A phenylalanine on a strand of L antigen family member 3 marks one end of our site, which spreads from that strand across a neighbouring helix.

The target reads: MEALPLHFQLDVPFPCSTEAQIAHNSLSPDAEPRKGGVSRTLSVQDNVLSVHWQADEARILRVSVGSFLEHLSLVVRTMDRFGPALSDS

Our starting binder, a nanobody numbered sequentially along its chain, reads: DVQLVESGGGLVHPGGSLRLSCAASGRTFSIYAMGWFRQAPGKDREFVAAIIISDGTTYYADSVQGRFTISRDNDKNSVYLQMNSLKPEDTAVYYCAATIVSGLLDDELFYLYWGRGTQVTVSS

This is the structural model for those sequences.
């Protein structure tokens, strides 16, 4: 009778661990406890940012994932403009 | 940022073949997968095919399985869609798309970069 929460995971590989950590730090303020039936957890292993969702409904999950991808796109574009200046070259 | 440029669209008779190309430029290292979507007049855009850039794993919509083949050339940062045994129902604008995430490759939500599209028309 009880519906199980939906789970979803994305992995975001970066060129190096420094970029993965920067992305994690930039996106972490959006990783809040359950709010409106969805929660989101970010972690970094090596050069991969992993994001896990738990949601009550598919619609809520899709909105949250879409919002994350919008923010991720912005972060990646920002790193493209300033990434070489911030990395050890 | 990533830019995608499609080519190879055109008019072809039923049963014919076309090969679409998509060249990626810019920060292409971050691309996890590239794929093709298509949109016929008055219909929602639908998944056609995708390929994971690192290992070449491919995915196809049921409607094109066995007729279309996606492939990659990592040296040229390009993917190709070989379309064989074309049918009138394959008529659509074909869009190249790219994602930087290991998400659902058949869902347009996960594709962050999109080309302008190339028209494919299958008509007698």
């Amino acid at each position: 009778m009880e519906a199980l929460p939906l789970h979803f995971q994305l992995d975001v590989p970066f060129p190096c661990s420094t970029e993965a950590q920067i992305a994690h730090n930039s996106l972490s303020p959006d990783a809040e406890p359950r709010k409106g039936g969805v929660s989101r957890t970010l972690s970094v292993q090596d050069n991969v940012l992993s994001v896990h969702w738990q949601a009550d409904e598919a619609r809520i999950l899709r909105v949250s994932v879409g919002s994350f991808l919008e923010h991720l796109s912005l972060v990646v574009r920002t790193m493209d403009r300033f990434g070489p200046a911030l990395s050890d070259s | 940022d990533v830019q995608l440029v499609e080519s190879g669209g055109g008019l072809v008779h039923p049963g014919g073949s076309l090969r679409l190309s998509c060249a990626a430029s810019g920060r292409t290292f971050s691309i996890y997968a590239m794929g093709w979507f298509r949109q016929a007049p008055g219909k929602d855009r639908e998944f056609v095919a995708a390929i994971i850039i690192s290992d070449g794993t491919t995915y196809y919509a049921d409607s094109v399985q066995g007729r279309f083949t996606i492939s990659r050339d990592n040296d040229k940062n390009s993917v190709y869609l070989q379309m064989n045994s074309l049918k009138p129902e394959d008529t659509a604008v074909y869009y190249c798309a790219a994602t930087i995430v290991s998400g659902l490759l058949d869902d347009e939500l996960f594709y962050l970069y999109w080309g302008r599209g190339t028209q494919v028309t299958v008509s007698s």

Every structure and change in binding here is computed, and none is measured in a laboratory.

The binder's CDR3 loop meets both strand and helix, while CDR1 reaches the target's Pro15, Glu19 and Asp80. Each replacement is made in the working design, the best binder so far, and judged against it.

Does R27K+I100F give the target a stronger partner? No, a far weaker one is predicted. In CDR1, Lys27 loses arginine's salt bridge to the target's Glu19, and in CDR3, Phe100 loses isoleucine's contact with the target's Leu72. Hydrogen bonds to the strand vanish too, and either replacement could be responsible.

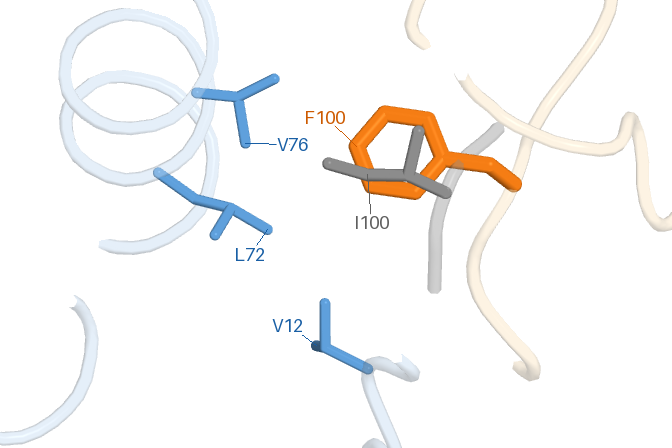
I100F beside Val12, Leu72 and Val76, with the old side chain gray, the new one orange and target residues blue. Only one of the repeated predictions is pictured each time, with dashes for its possible hydrogen bonds; only those that persist from model to model count as bonds in the text.

How does S102T+G103N alter recognition of the target? Predicted recognition worsens. In CDR3, Asn103 gains contact with the target's Phe8 and Gln9, but Thr102 gives up serine's hydrogen bonds to the backbone of its Asp11. That pairing may matter more than the new contacts.

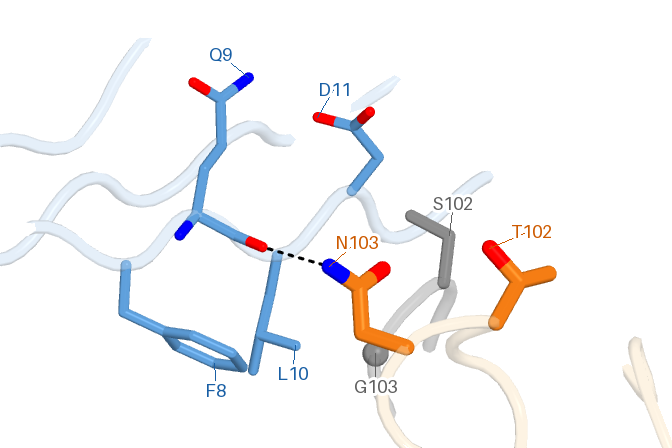
S102T+G103N beside the target's Phe8, Gln9, Leu10 and Asp11.

What would you expect Y32H+S102G+L112Y to do to binding? Probably weaken it greatly, since the binder can no longer be placed reliably. Of the three original residues, only Ser102 holds the target firmly. Flexible glycine might loosen its strand pairing, though the effects are not separated.

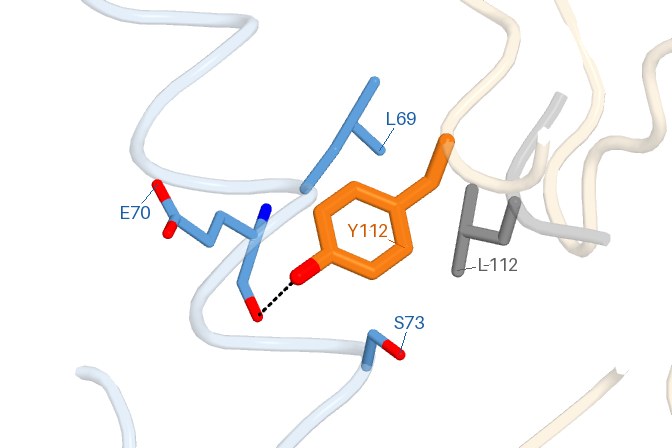
L112Y beside the target's Leu69, Glu70 and Ser73.

How does G103K+L109N affect the bound state? The modelled complex is severely destabilised, with no dependable arrangement. The binder's Leu109 ordinarily rests on Arg62 and Gly66 of the target helix. Polar asparagine may suit that surface poorly, or lysine may crowd the strand.

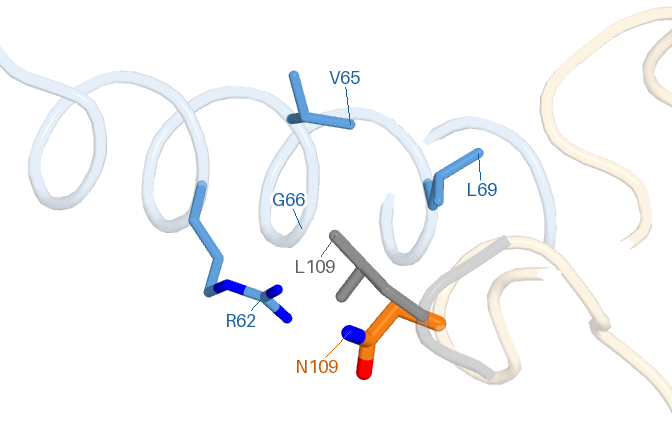
L109N beside the target's Arg62, Val65, Gly66 and Leu69.

Is the S30Y design going to bind worse? No, about equally, by prediction. In CDR1, Ser30 has no lasting contact, whereas tyrosine reaches the target's Phe14, Pro15 and Val76 and hydrogen-bonds to its Glu19. These contacts do not explain the tie, and the starting design stays.

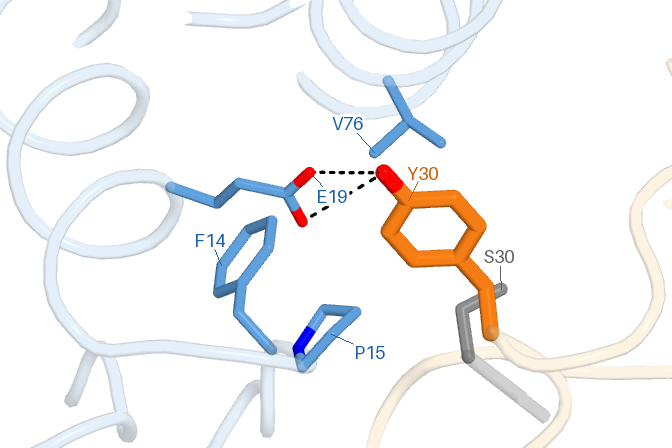
S30Y beside the target's Phe14, Pro15, Glu19 and Val76.

Does I100V+G103R make a stronger partner? No, a much weaker one is expected, and its placement is uncertain. Valine shortens the side chain that meets the target's Leu72, while arginine adds bulk and charge near its Phe8 and Leu10. Either could unsettle CDR3.

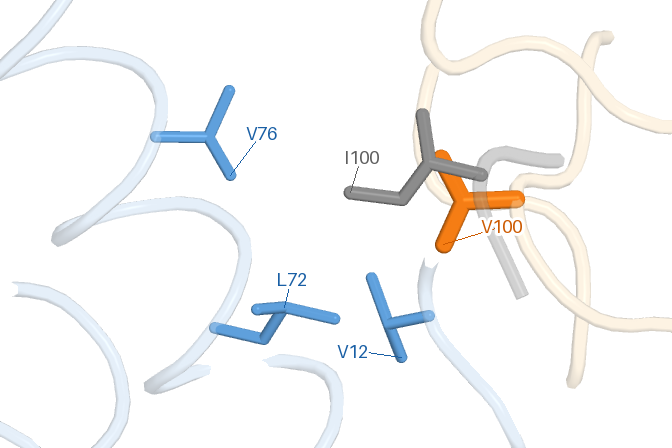
I100V beside the target's Val12, Leu72 and Val76.

How does L104P change recognition? Predicted recognition improves, and this becomes the working design. Leucine and proline both lie against the target's Phe8, so the contacts offer no explanation. Proline restricts the backbone and may hold CDR3 in a suitable shape.

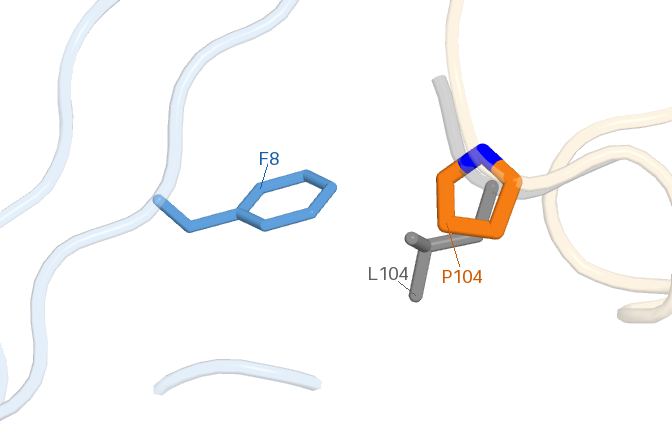
L104P beside the target's Phe8.

What should D107N+F110R do to binding strength? It is predicted to fall sharply, leaving no trustworthy complex. Asparagine removes the charge that pairs CDR3's Asp107 with the target's Arg62. Arginine puts a charge where the binder's Phe110 nestles among the target's nonpolar Phe8, Leu10, Val65 and Leu69. Both are plausible costs.

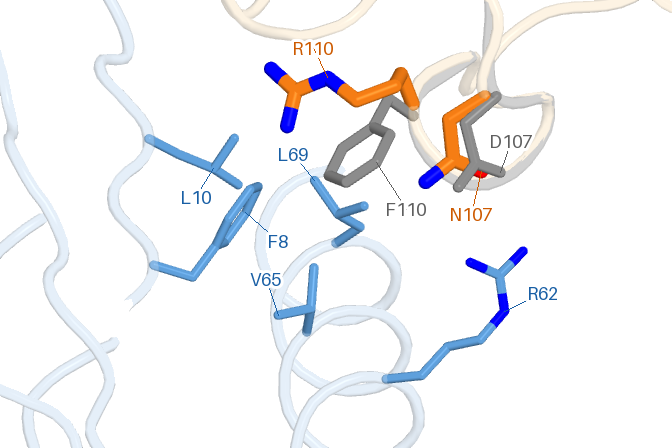
D107N+F110R laid onto the earlier design's pose, beside the target's Phe8, Leu10, Arg62, Val65 and Leu69.

How would you describe the impact of L109I on the bound state? It is computed to be destabilised. Isoleucine keeps contact with the target's Arg62 but loses its Gly66. Leucine branches farther from the backbone and perhaps reaches better into the hollow that glycine leaves on a helix.

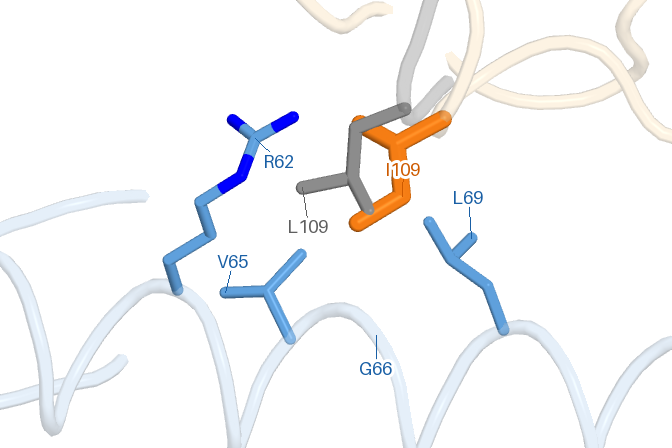
L109I beside the target's Arg62, Val65, Gly66 and Leu69.

Will R27Q+S102N bind worse? No, predicted binding is about equal, and the working design stands. The binder's Gln27 still touches the target's Asp80 but forfeits salt bridges to it and Glu19, while Asn102 preserves the backbone hydrogen bond to the target's Asp11. Those bridges seem dispensable in this combination.

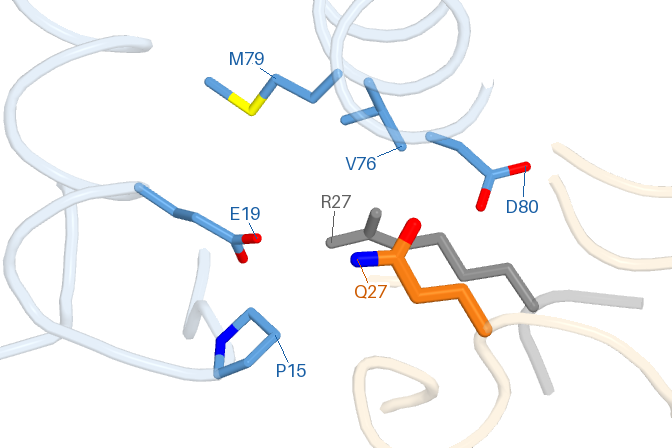
R27Q beside the target's Pro15, Glu19 and Asp80.

Does R27Q+F29R+S102N offer a stronger partner? Yes, a stronger one is predicted, and all three replacements are kept. Only F29R distinguishes this from the previous design, so it makes the difference here. Yet the binder's Arg29 merely grazes the target's Pro15, where phenylalanine sits snugly. Its charge may suit the acidic neighbourhood, and the binder's Ile100 also gains contact with the target's Val76.

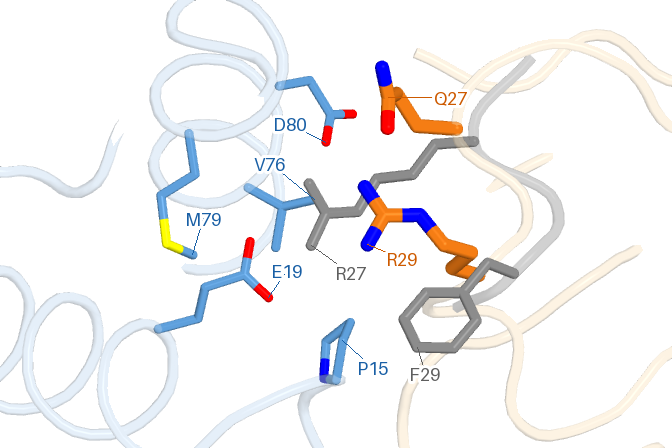
R27Q+F29R beside the target's Pro15, Glu19, Val76 and Asp80.

What happens to recognition with R29Q+F110W? It worsens greatly in the prediction, which finds no convincing fit. Tryptophan may be too large for the nonpolar patch that phenylalanine occupies between strand and helix, but the binder also loses Arg29, so the cause stays open.

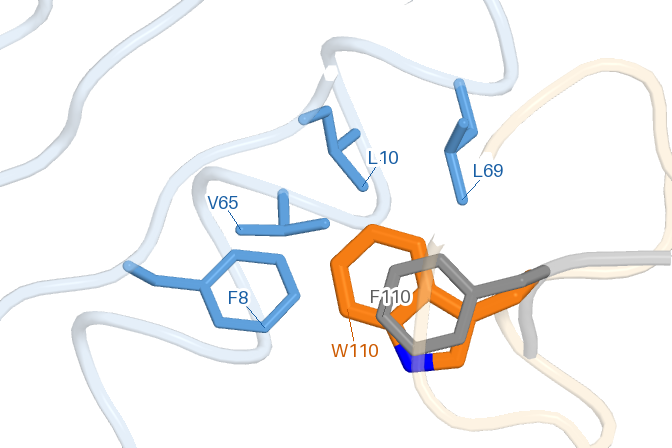
F110W beside the target's Phe8, Leu10, Val65 and Leu69.

What do you expect of binding after R29Y+D107Y+Y113I? It is predicted to weaken drastically, with no settled placement. The binder loses Arg29, the acid that pairs with the target's Arg62, and a tyrosine that brushes the target's Val76. We cannot apportion the damage.

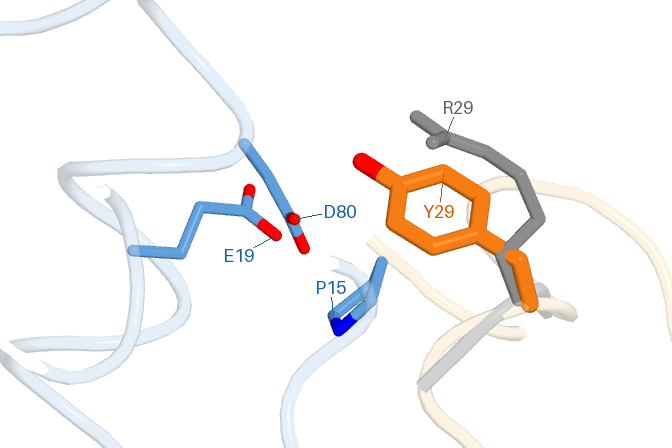
R29Y laid onto the earlier design's pose, beside the target's Pro15, Glu19 and Asp80.

What does I100V+D107P+L112A do to the bound state? The modelled complex is heavily destabilised and its geometry unclear. Two CDR3 side chains resting on the target helix shrink, Ile100 at Leu72 and Val76, and Leu112 at Ser73. Proline also removes the salt bridge, so several losses may add up.

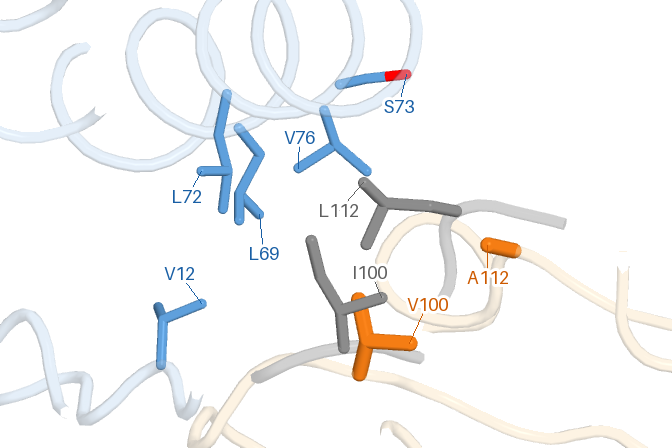
I100V+L112A beside the target's Val12, Leu69, Leu72, Ser73 and Val76.

Is Y32A+N102K going to bind worse? Yes, far worse, by prediction. The binder's Lys102 keeps the backbone bond to the target's Asp11 and adds contact with its Pro13, while Ala32 in CDR1 loses only a glancing touch on that proline. The contacts do not account for so large a drop.

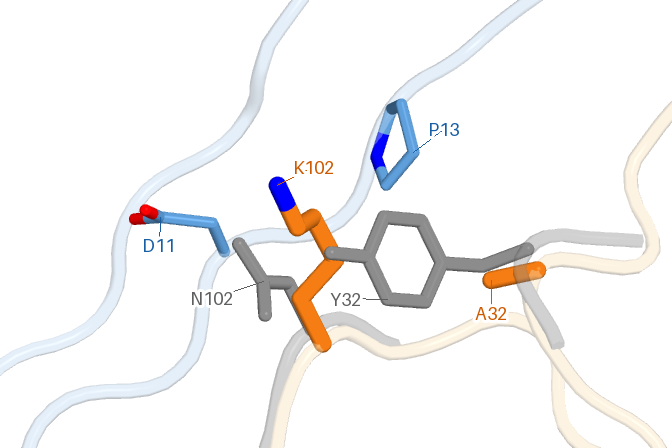
Y32A+N102K beside the target's Asp11 and Pro13.

Does I52T give the target a stronger partner? No, an equivalent one is predicted, and it is not kept. Neither side chain at this CDR2 position makes lasting contact with the target. The binder's Leu109 picks up the target's Gly66, without evident benefit.

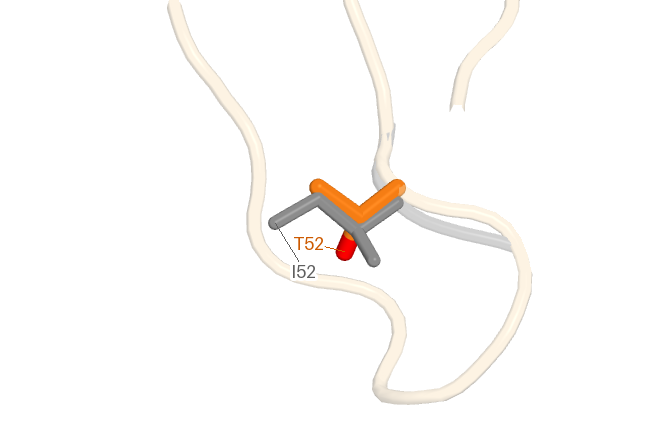
I52T, with no target residue close enough to be drawn.

How does S30Y+D55G alter recognition? Predicted recognition improves, and both replacements join the working design. Where the binder's Ser30 only skims the surface, tyrosine lies against the target's Phe14, Pro15, Val76 and Asp80 and hydrogen-bonds to its Glu19. Position 55 in CDR2 stays out of contact. Tyrosine looks the likelier contributor, but S30Y alone is neutral in the starting design, so Gly55 or the intervening replacements may matter.

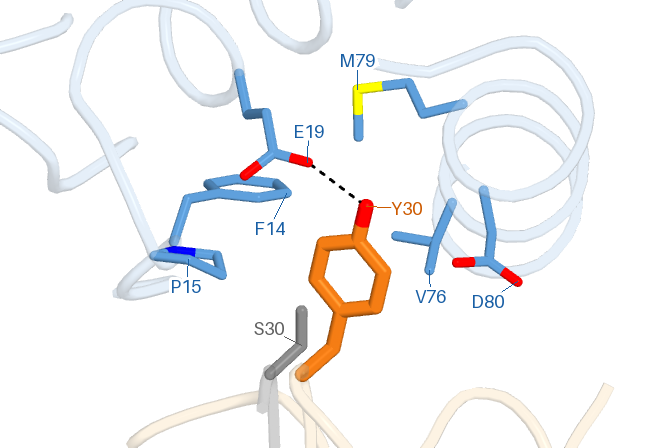
S30Y beside the target's Phe14, Pro15, Glu19, Val76, Met79 and Asp80.

How does the bound state respond to I100K? It is predicted to be strongly destabilised. Lysine retains the target's Val76 but loses its Leu72, and the binder's Tyr30 parts from the target's Asp80. Burying a charge against this nonpolar stretch of helix is probably costly.

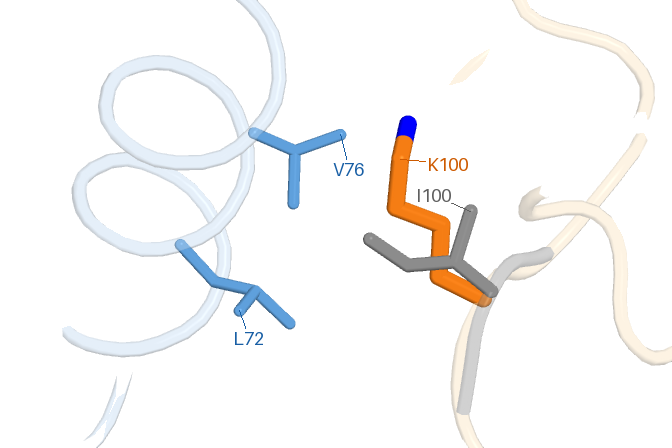
I100K beside the target's Leu72 and Val76.

What would D107K do to the strength of binding? It is expected to weaken it. The salt bridge to the target's Arg62 disappears, as we might anticipate from two positive charges. The binder's Leu109 trades that arginine for the target's Leu69, and its Val101 loses the target's Leu10 and Leu69, suggesting that the bridge helps position CDR3.

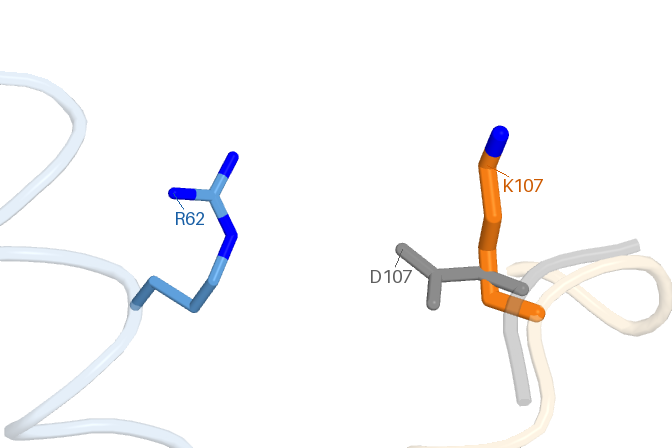
D107K beside the target's Arg62.

The best design overall carries R27Q+F29R+S30Y+D55G+S102N+L104P and is predicted to bind far better than the start.

Its sequence is: DVQLVESGGGLVHPGGSLRLSCAASGQTRYIYAMGWFRQAPGKDREFVAAIIISGGTTYYADSVQGRFTISRDNDKNSVYLQMNSLKPEDTAVYYCAATIVNGPLDDELFYLYWGRGTQVTVSS

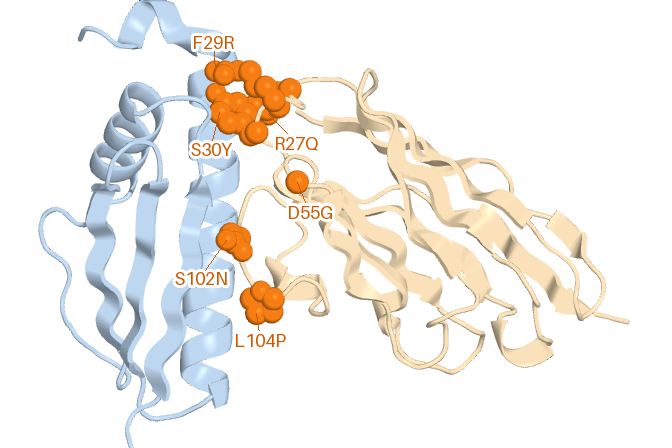
The final complex, with the target pale blue, the binder pale orange and side chains that differ from the start as orange spheres.

What, then, does this target want? The predictions favor a nonpolar CDR3 face, with Ile100 on the target's Leu72 and Val76, Val101 and Phe110 around its Leu10 and Leu69, Pro104 on its Phe8, and leucine over isoleucine at binder position 109. Flanking that face, they favor an acid at 107 opposite the target's Arg62, and serine or asparagine at 102, paired by backbone with the target's Asp11.

In CDR1, they favor Arg29 and Tyr30, which in the final model both rest on the target's Pro15 and engage its Glu19, by salt bridge and hydrogen bond respectively. They argue against lysine at binder positions 100 and 107. Less certainly, because these come only in combinations, they discourage enlarging the binder's Gly103 or replacing its Tyr32, Phe110 or Leu112.